Mutating a nanobody against an insect acylphosphatase

A tyrosine sits on a strand of the target, an acylphosphatase from Polyneoptera, with a glutamate and a leucine on either side and a loop tryptophan close by. The binder is a nanobody of 124 residues. All structures and binding effects described here come from computation, and none has been measured.

Target sequence: MGVQDVPAAIVSAEFEVFGQVQGVYFTKYCRDLSLQLGIGGWVKNTKTGTIVGKMQGERPKIEQMVDWLSKTGSPGSKIDRCDFGNWEYLARQEFRGFSIRF

Starting nanobody: QVQLQESGGGLVQAGESLRLSCAASGGDSDEVIQGWFRQAPGKEREFVASIRPNGVTGYAMDFVKGRFTISRDNSKNTLYLQMNSLKPEDTAVYYCAALFFDITGNKIKPSEYWGQGTQVTVSS

Predicted complex (target, then binder):
């Protein structure tokens, strides 16, 4: 049991992205970036025109995802606001990979 | 802004137990202290244990599982870490932490609040 291989806490959050964010491949880019960052969870379009999801991962990776969800988004998107909530520390991710839901 | 105060550390011999406490004050009533971390000399701060708002607990790795127990008393807004069968490698400063979304401004990333820490020293 090596202290040098100390597991980082997993940070879990839910999000909702507002703006011109549907019809611009937002969920695909979100999934692809999440997979690249080792973030588990899911994302979907809502009937009210927003994007919602849940993400779990190491703190530095979650911070990158927060920045992307809040500021960048997919090409062609216009993000007005992203709300985050239900922040938790977890010992382990609850999801294998990251999926688009419908 | 929540203020966190750890207590209960000290010098003990290997095999003994300690119970750490973390009191929270000054935050929103819905903010919940959620985790314990520790930092040994010359090492990075590491996750030890968490308790989710719904009461589900998690532990960093097998080396703390079964020896440490995290709990929370919501009526006192206090987080606990019961540490049994302590070993010299558990020597560290132990910190409690609260994890928030920003409720007072335009912060768009998780914020962590830490106490000052409590020293645990385990001699062989």
């Amino acid at each position: 049991m090596g202290v040098q291989d100390v597991p980082a806490a997993i940070v879990s959050a839910e999000f909702e992205v507002f703006g011109q964010v549907q019809g611009v491949y937002f969920t695909k880019y979100c999934r692809d970036l999440s997979l690249q960052l080792g973030i588990g969870g899911w994302v979907k379009n809502t009937k009210t025109g927003t994007i919602v999801g849940k993400m779990q991962g190491e703190r530095p990776k979650i911070e990158q995802m927060v920045d992307w969800l809040s500021k960048t988004g997919s090409p062609g998107s216009k993000i007005d606001r992203c709300d985050f909530g239900n922040w938790e520390y977890l010992a382990r991710q609850e999801f294998r990979g990251f999926s688009i839901r419908f | 802004q929540v203020q966190l105060q750890e207590s209960g550390g000290g010098l003990v011999q290997a095999g003994e137990s300690l119970r750490l406490s973390c009191a929270a004050s000054g935050g929103d009533s819905d903010e919940v202290i959620q985790g314990w971390f520790r930092q040994a000399p010359g090492k990075e701060r590491e996750f030890v244990a968490s308790i989710r708002p719904n009461g589900v607990t998690g532990y960093a790795m097998d080396f703390v599982k079964g020896r440490f127990t995290i709990s929370r008393d919501n009526s006192k807004n206090t987080l606990y870490l019961q540490m049994n069968s302590l070993k010299p490698e558990d020597t560290a400063v132990y910190y409690c932490a609260a994890l928030f979304f920003d409720i007072t401004g335009n912060k768009i990333k998780p914020s962590e609040y830490w106490g000052q820490g409590t020293q645990v020293t385990v001699s062989s």

Residues are numbered sequentially along each chain, without an antibody numbering scheme. Each mutant is made from the best design so far, the incumbent, and compared with it. The first incumbent is the starting nanobody, which cannot be placed on the target with any confidence.

Following Phe100Gly in CDR3, the binder is predicted to bind about as strongly as before. The mutation removes an aromatic ring and gives the backbone more freedom. Neither version has a reliable pose, so there are no contacts to explain why this matters so little. The starting design remains the incumbent.

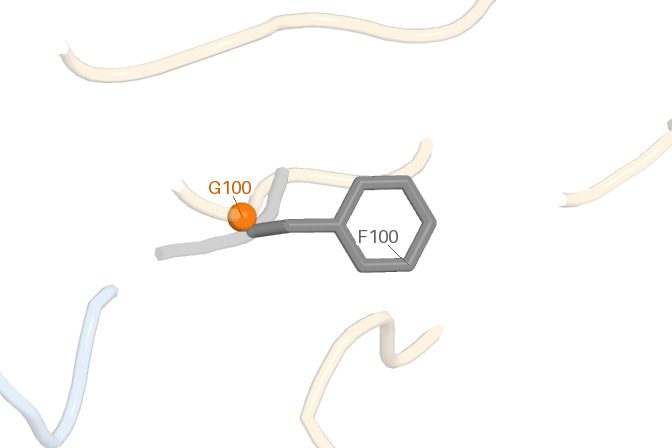
Phe100Gly, with no target residue near enough to draw; close-ups show the old side chain in gray, the new one in orange and target residues in blue. Here and below, any dashes link polar atoms that lie close in one sampled model; the text goes by what most predictions agree on, which may be fewer bonds.

If we introduce Glu112Gln in CDR3, we see looser predicted binding. Glutamine keeps the length of glutamate but drops its negative charge. This suggests that the charge is useful here, although neither design docks convincingly enough to reveal a partner for it. The incumbent keeps its glutamate.

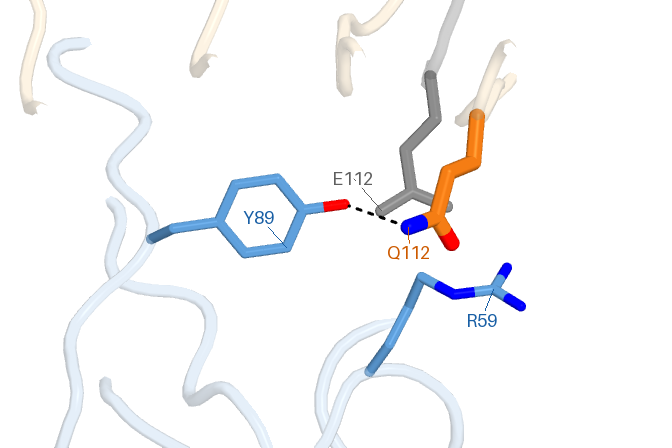
Glu112Gln in the binder, shown with target Arg59 and Tyr89.

In terms of predicted binding, Gln34Met in CDR1 is a step backward from the incumbent. A polar amide gives way to a hydrophobic thioether of similar size. The placement is uncertain both before and after, so the loss cannot be traced to any contact, and the mutation is dropped.

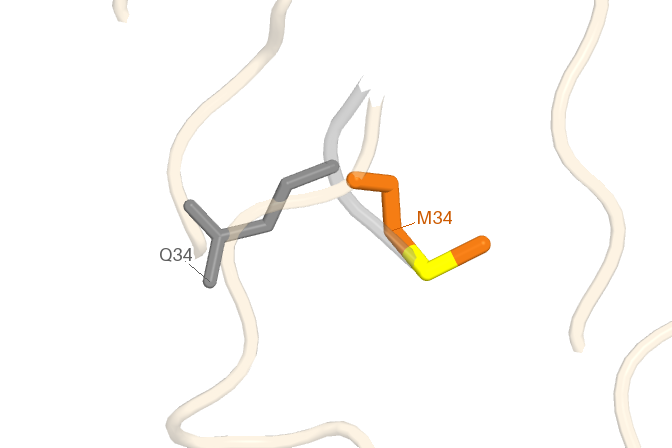
Gln34Met, with the old binder laid onto the new pose and no target residue near enough to draw.

Following Glu112Asp in CDR3, the binder is predicted to bind more strongly. It now has a credible pose, in which its Asp112 forms a salt bridge with target Arg59 and a hydrogen bond to target Tyr89. Aspartate keeps the charge that glutamine lacks and is one methylene shorter than glutamate, which probably holds the carboxylate at a better distance from these partners. This mutant becomes the incumbent.

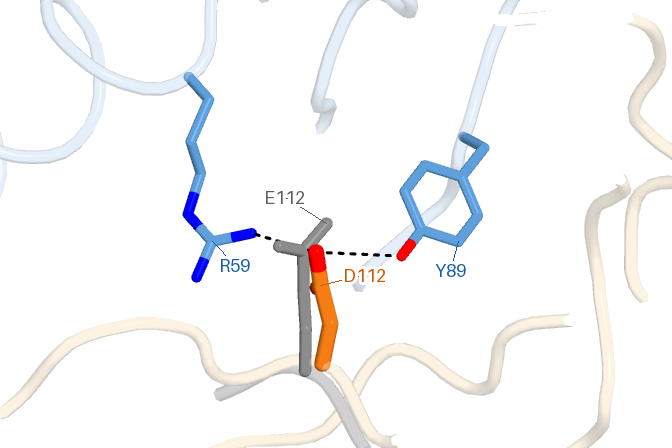
Glu112Asp in the binder, shown with target Arg59 and Tyr89.

With Tyr59His in CDR2, the expected result is looser binding. The binder's Tyr59 only grazes target Ala91 and Arg92, yet with histidine the pose becomes uncertain. Such light contacts do not explain the loss well, and the larger ring may instead help support the nanobody's own binding surface. Tyrosine stays.

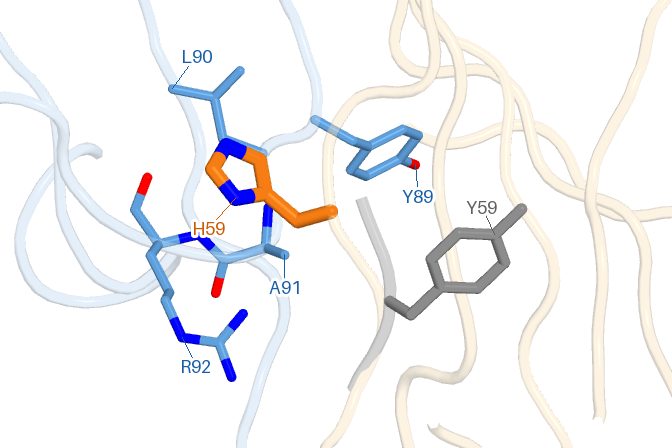
Tyr59His laid onto the earlier design's pose, beside target Tyr89, Leu90, Ala91 and Arg92.

For computed binding, Lys107Tyr in CDR3 is a large step backward. The binder's Lys107 has no persistent contact with the target, and the tyrosine mutant cannot be placed reliably, so no lost interaction accounts for the result. A bulky ring in place of a flexible, charged chain may change how CDR3 lies. The incumbent is unchanged.

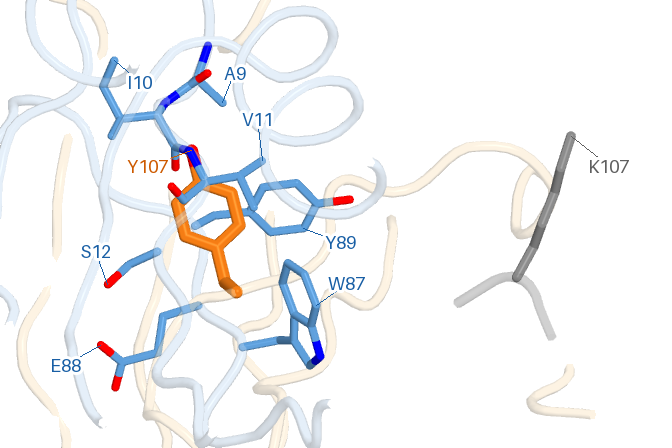
Lys107Tyr laid onto the earlier design's pose, with target Ala9 to Ser12 and Trp87 to Tyr89.

Following Gln34Met, this time in the design carrying Asp112, the binder is predicted to bind far more weakly. In the incumbent, this CDR1 glutamine hydrogen-bonds to the backbone of target Trp87 and Tyr89 and rests against Tyr89. The methionine mutant has no dependable pose. Methionine can fill a similar space but has no amide to offer the target backbone, which is the likely cause. Glutamine is retained.

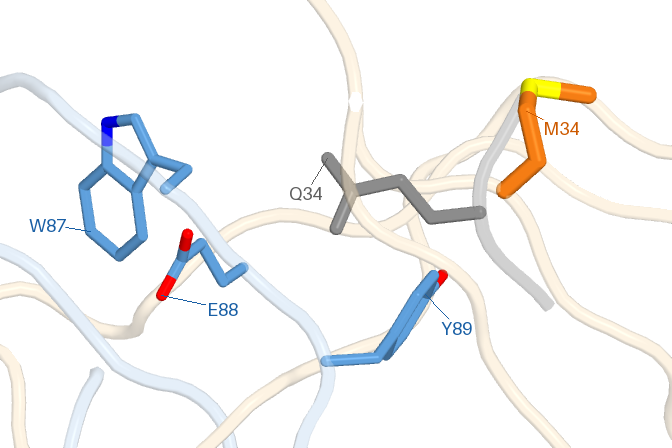
Gln34Met laid onto the earlier design's pose, with target Trp87, Glu88 and Tyr89.

If we introduce Gly58His in CDR2, we see much looser modelled binding. The binder's Gly58 lightly brushes target Ala91, and with histidine there the complex is no longer well defined. There may be no room for a ring, or the loop may need a backbone shape that glycine adopts most easily. The mutant is set aside.

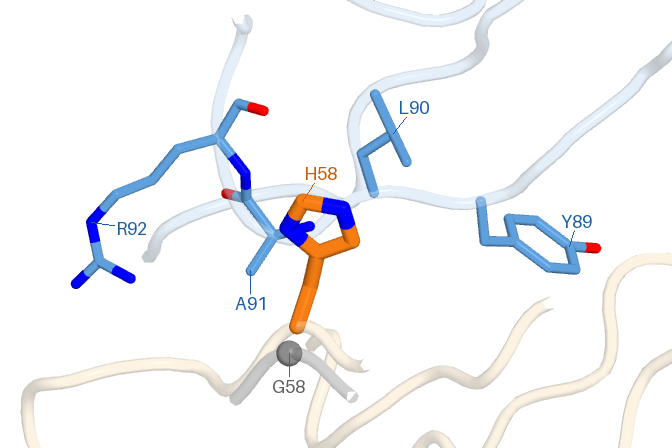
Gly58His laid onto the earlier design's pose, near target Tyr89, Leu90, Ala91 and Arg92.

In terms of predicted binding, Phe101Leu in CDR3 is a large improvement over the incumbent. Phenylalanine lies against target Phe84 and Trp87, whereas leucine keeps only the contact with Phe84. Elsewhere, binder Gln34 gains packing against target Glu88, and binder Asn106 gains a backbone hydrogen bond to target Lys71. The smaller side chain still suits this aromatic patch and may let the surrounding loops settle closer. The new incumbent carries Leu101 together with Asp112.

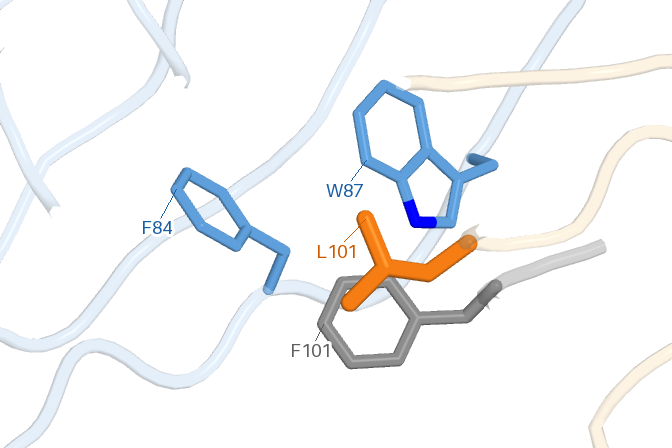
Phe101Leu in the binder, shown with target Phe84 and Trp87.

Following Arg52Glu in CDR2, the binder is expected to bind far more weakly. Its Arg52 forms salt bridges with target Glu88 and Glu94 and lies along Glu88 and Leu90, although it is also close to the positive charge of target Lys54. With the charge reversed, no reliable pose remains. Repulsion from the target's glutamates probably outweighs any attraction to the lysine. Arginine stays.

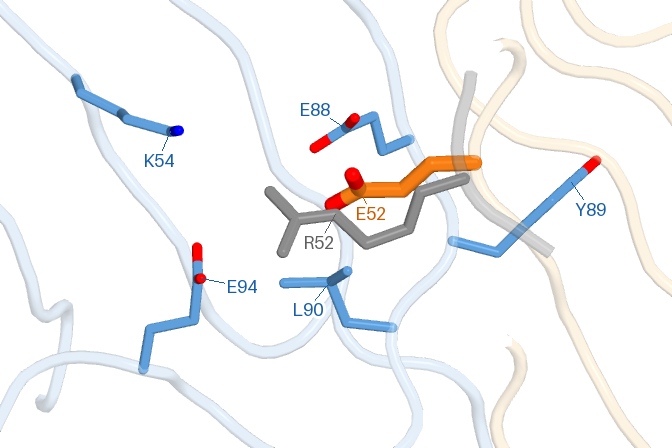
Arg52Glu laid onto the earlier design's pose, among target Lys54, Glu88, Tyr89, Leu90 and Glu94.

Introducing Asn106Gly in CDR3 gives looser predicted binding. Both residues make the backbone hydrogen bond to target Lys71, so the contacts do not explain the difference. Glycine may make the loop more flexible and therefore more costly to hold in its bound shape. The incumbent keeps asparagine.

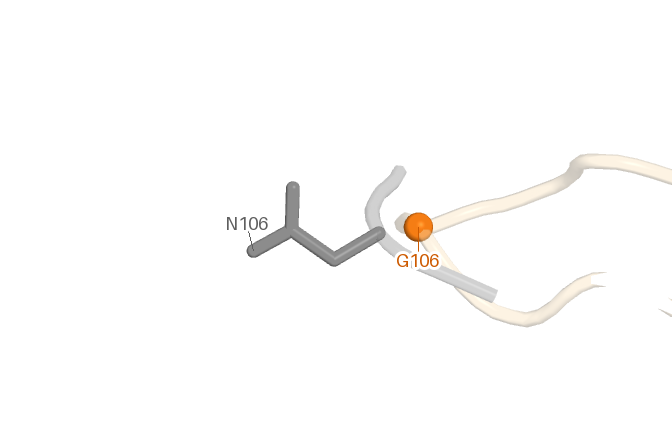
Asn106Gly in the binder, with no target residue near enough to draw.

As for modelled binding, Ser50Tyr in CDR2 is a long step backward. The binder's serine hydrogen-bonds to the backbone of target Tyr89 and sits against that residue. Tyrosine spreads over target Tyr89, Leu90 and Ala91, and binder Phe47 also gains contact with Tyr89. However, the serine's hydrogen bond is gone, and binder Gln34 loses both its bond to the Tyr89 backbone and its packing against target Glu88. The added surface apparently cannot make up for these losses along the strand, and serine is retained.

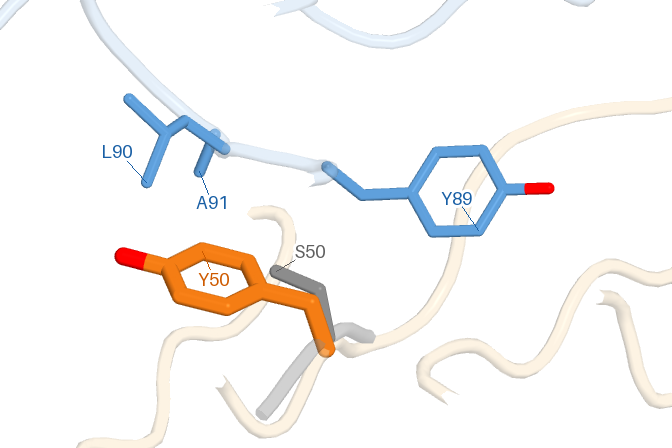
Ser50Tyr in the binder, shown with target Tyr89, Leu90 and Ala91.

Following Ala98Leu in CDR3, the binder is predicted to hold the target far more weakly. The alanine makes only glancing contact with target Tyr89, and the leucine mutant has no trustworthy placement. The larger side chain probably crowds either that tyrosine or the base of the binder's own loop. The mutation is dropped.

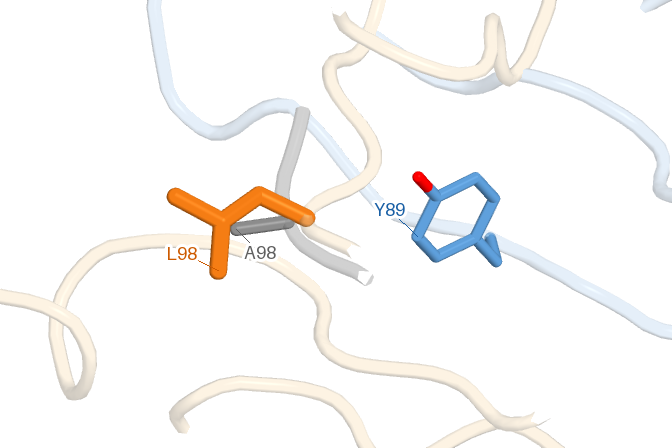
Ala98Leu laid onto the earlier design's pose, next to target Tyr89.

If we introduce Gln34Lys in CDR1, we see much looser computed binding. Glutamine hydrogen-bonds to the backbone of target Trp87 and Tyr89 and fits against Glu88 and Tyr89, while lysine merely skims Tyr89. Lysine can donate hydrogen bonds, but it is longer, charged and unable to accept them, so it seems a poor substitute for an amide. The incumbent stands.

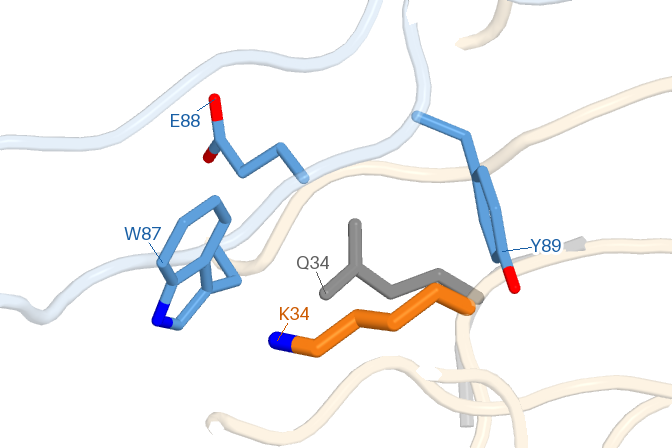
Gln34Lys in the binder, shown with target Trp87, Glu88 and Tyr89.

In terms of predicted binding, Gln34Asn in CDR1 is neither a clear gain nor a clear loss. The shorter amide keeps the hydrogen bond to the backbone of target Tyr89 and the packing against Glu88 and Tyr89, but gives up the bond to Trp87. Binder Leu99 gains contact with target Val11, while binder Pro53 loses contact with target Glu88. An amide that reaches the Tyr89 backbone appears to be enough. With no advantage to the change, the incumbent keeps glutamine.

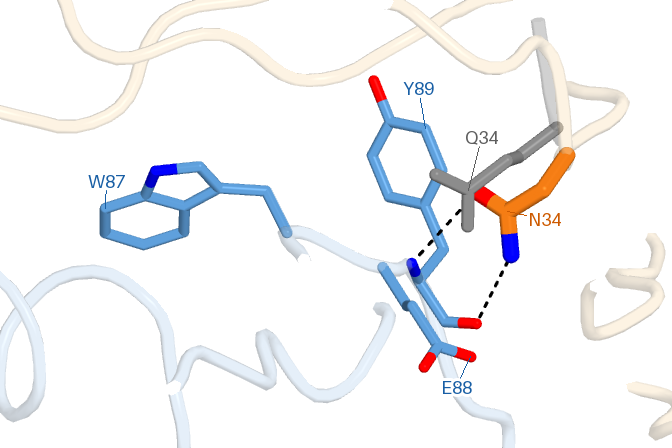
Gln34Asn in the binder, shown with target Trp87, Glu88 and Tyr89.

Following Ala97Val at the start of CDR3, the binder is expected to bind far more weakly. The alanine sits directly against target Tyr89, and with valine the pose is no longer dependable. The fit around the tyrosine is probably too close to admit a branched side chain. Alanine stays.

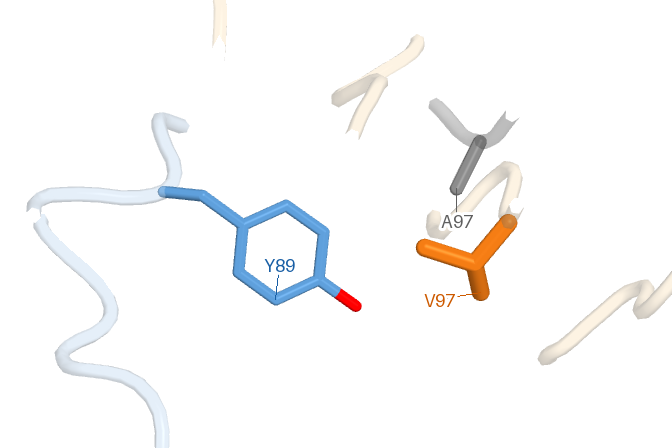
Ala97Val in the binder, shown with target Tyr89.

With Gln34Leu in CDR1, the prediction is much looser binding. Leucine makes none of glutamine's hydrogen bonds to the target backbone and only just reaches Tyr89, and the pose shifts. Binder Ile33 and Asp112 gain packing against target Glu88 and Arg59 respectively, while framework Glu46 and Phe47 lose their contacts with target Val6 and Ala9. Binder Arg52 also moves away from target Lys54. As with methionine, a hydrophobic side chain seems unable to hold the binder in place on the strand, and the mutant is set aside.

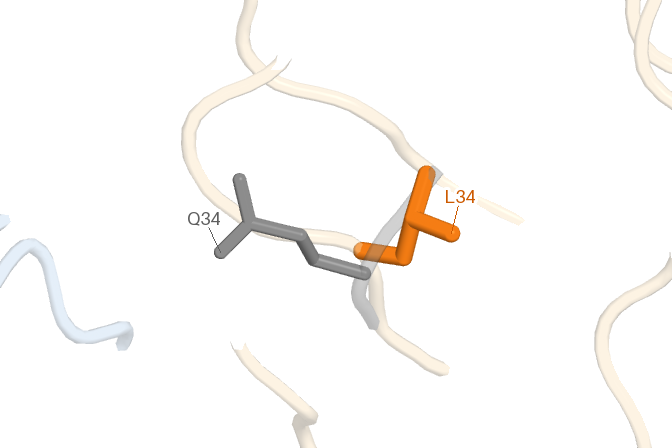
Gln34Leu, with the old binder laid onto the new pose and no target residue near enough to draw.

The best design overall carries Glu112Asp and Phe101Leu. It is predicted to bind far better than the starting nanobody, and its interface is modelled with confidence.

Final nanobody: QVQLQESGGGLVQAGESLRLSCAASGGDSDEVIQGWFRQAPGKEREFVASIRPNGVTGYAMDFVKGRFTISRDNSKNTLYLQMNSLKPEDTAVYYCAALFLDITGNKIKPSDYWGQGTQVTVSS

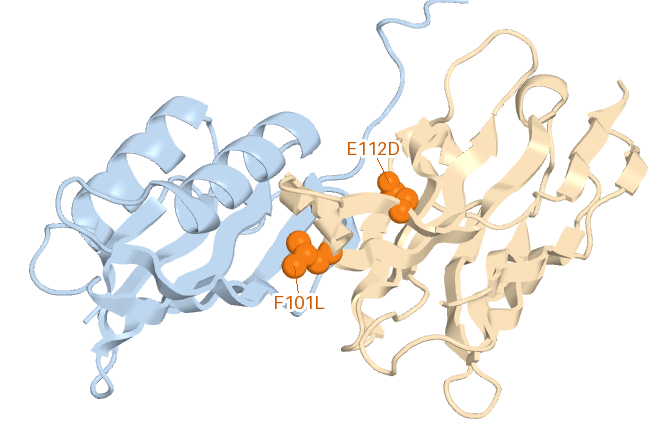
The whole final complex, with the target in pale blue, the binder in pale orange and the side chains of binder Leu101 and Asp112 as orange spheres.

The predictions favor a binder that fits closely around target Tyr89 and hydrogen-bonds to its backbone. On the binder, this means an amide at position 34, either glutamine or asparagine, a small hydroxyl side chain at 50, and alanines at 97 and 98. Binder Phe37 and Leu99 also line the tyrosine, and framework Glu46, Phe47 and Ala60 meet the target's N-terminal segment, though none of these is tested by mutation.

Around that center, the predictions favor matched charges, with binder Arg52 facing target Glu88 and Glu94, and a short acidic side chain at 112 reaching target Arg59 and Tyr89. Against target Phe84, they prefer leucine to phenylalanine at binder position 101.

They disfavor hydrophobic or positively charged replacements at binder position 34, charge reversal at 52, loss of the charge at 112, and added bulk at 50, 58, 97 or 98. They also favor keeping binder Tyr59, Asn106 and Lys107, even though these side chains show little contact with the target. Along the target's Tyr89 strand, extra packing is best avoided when it costs hydrogen bonds to the backbone.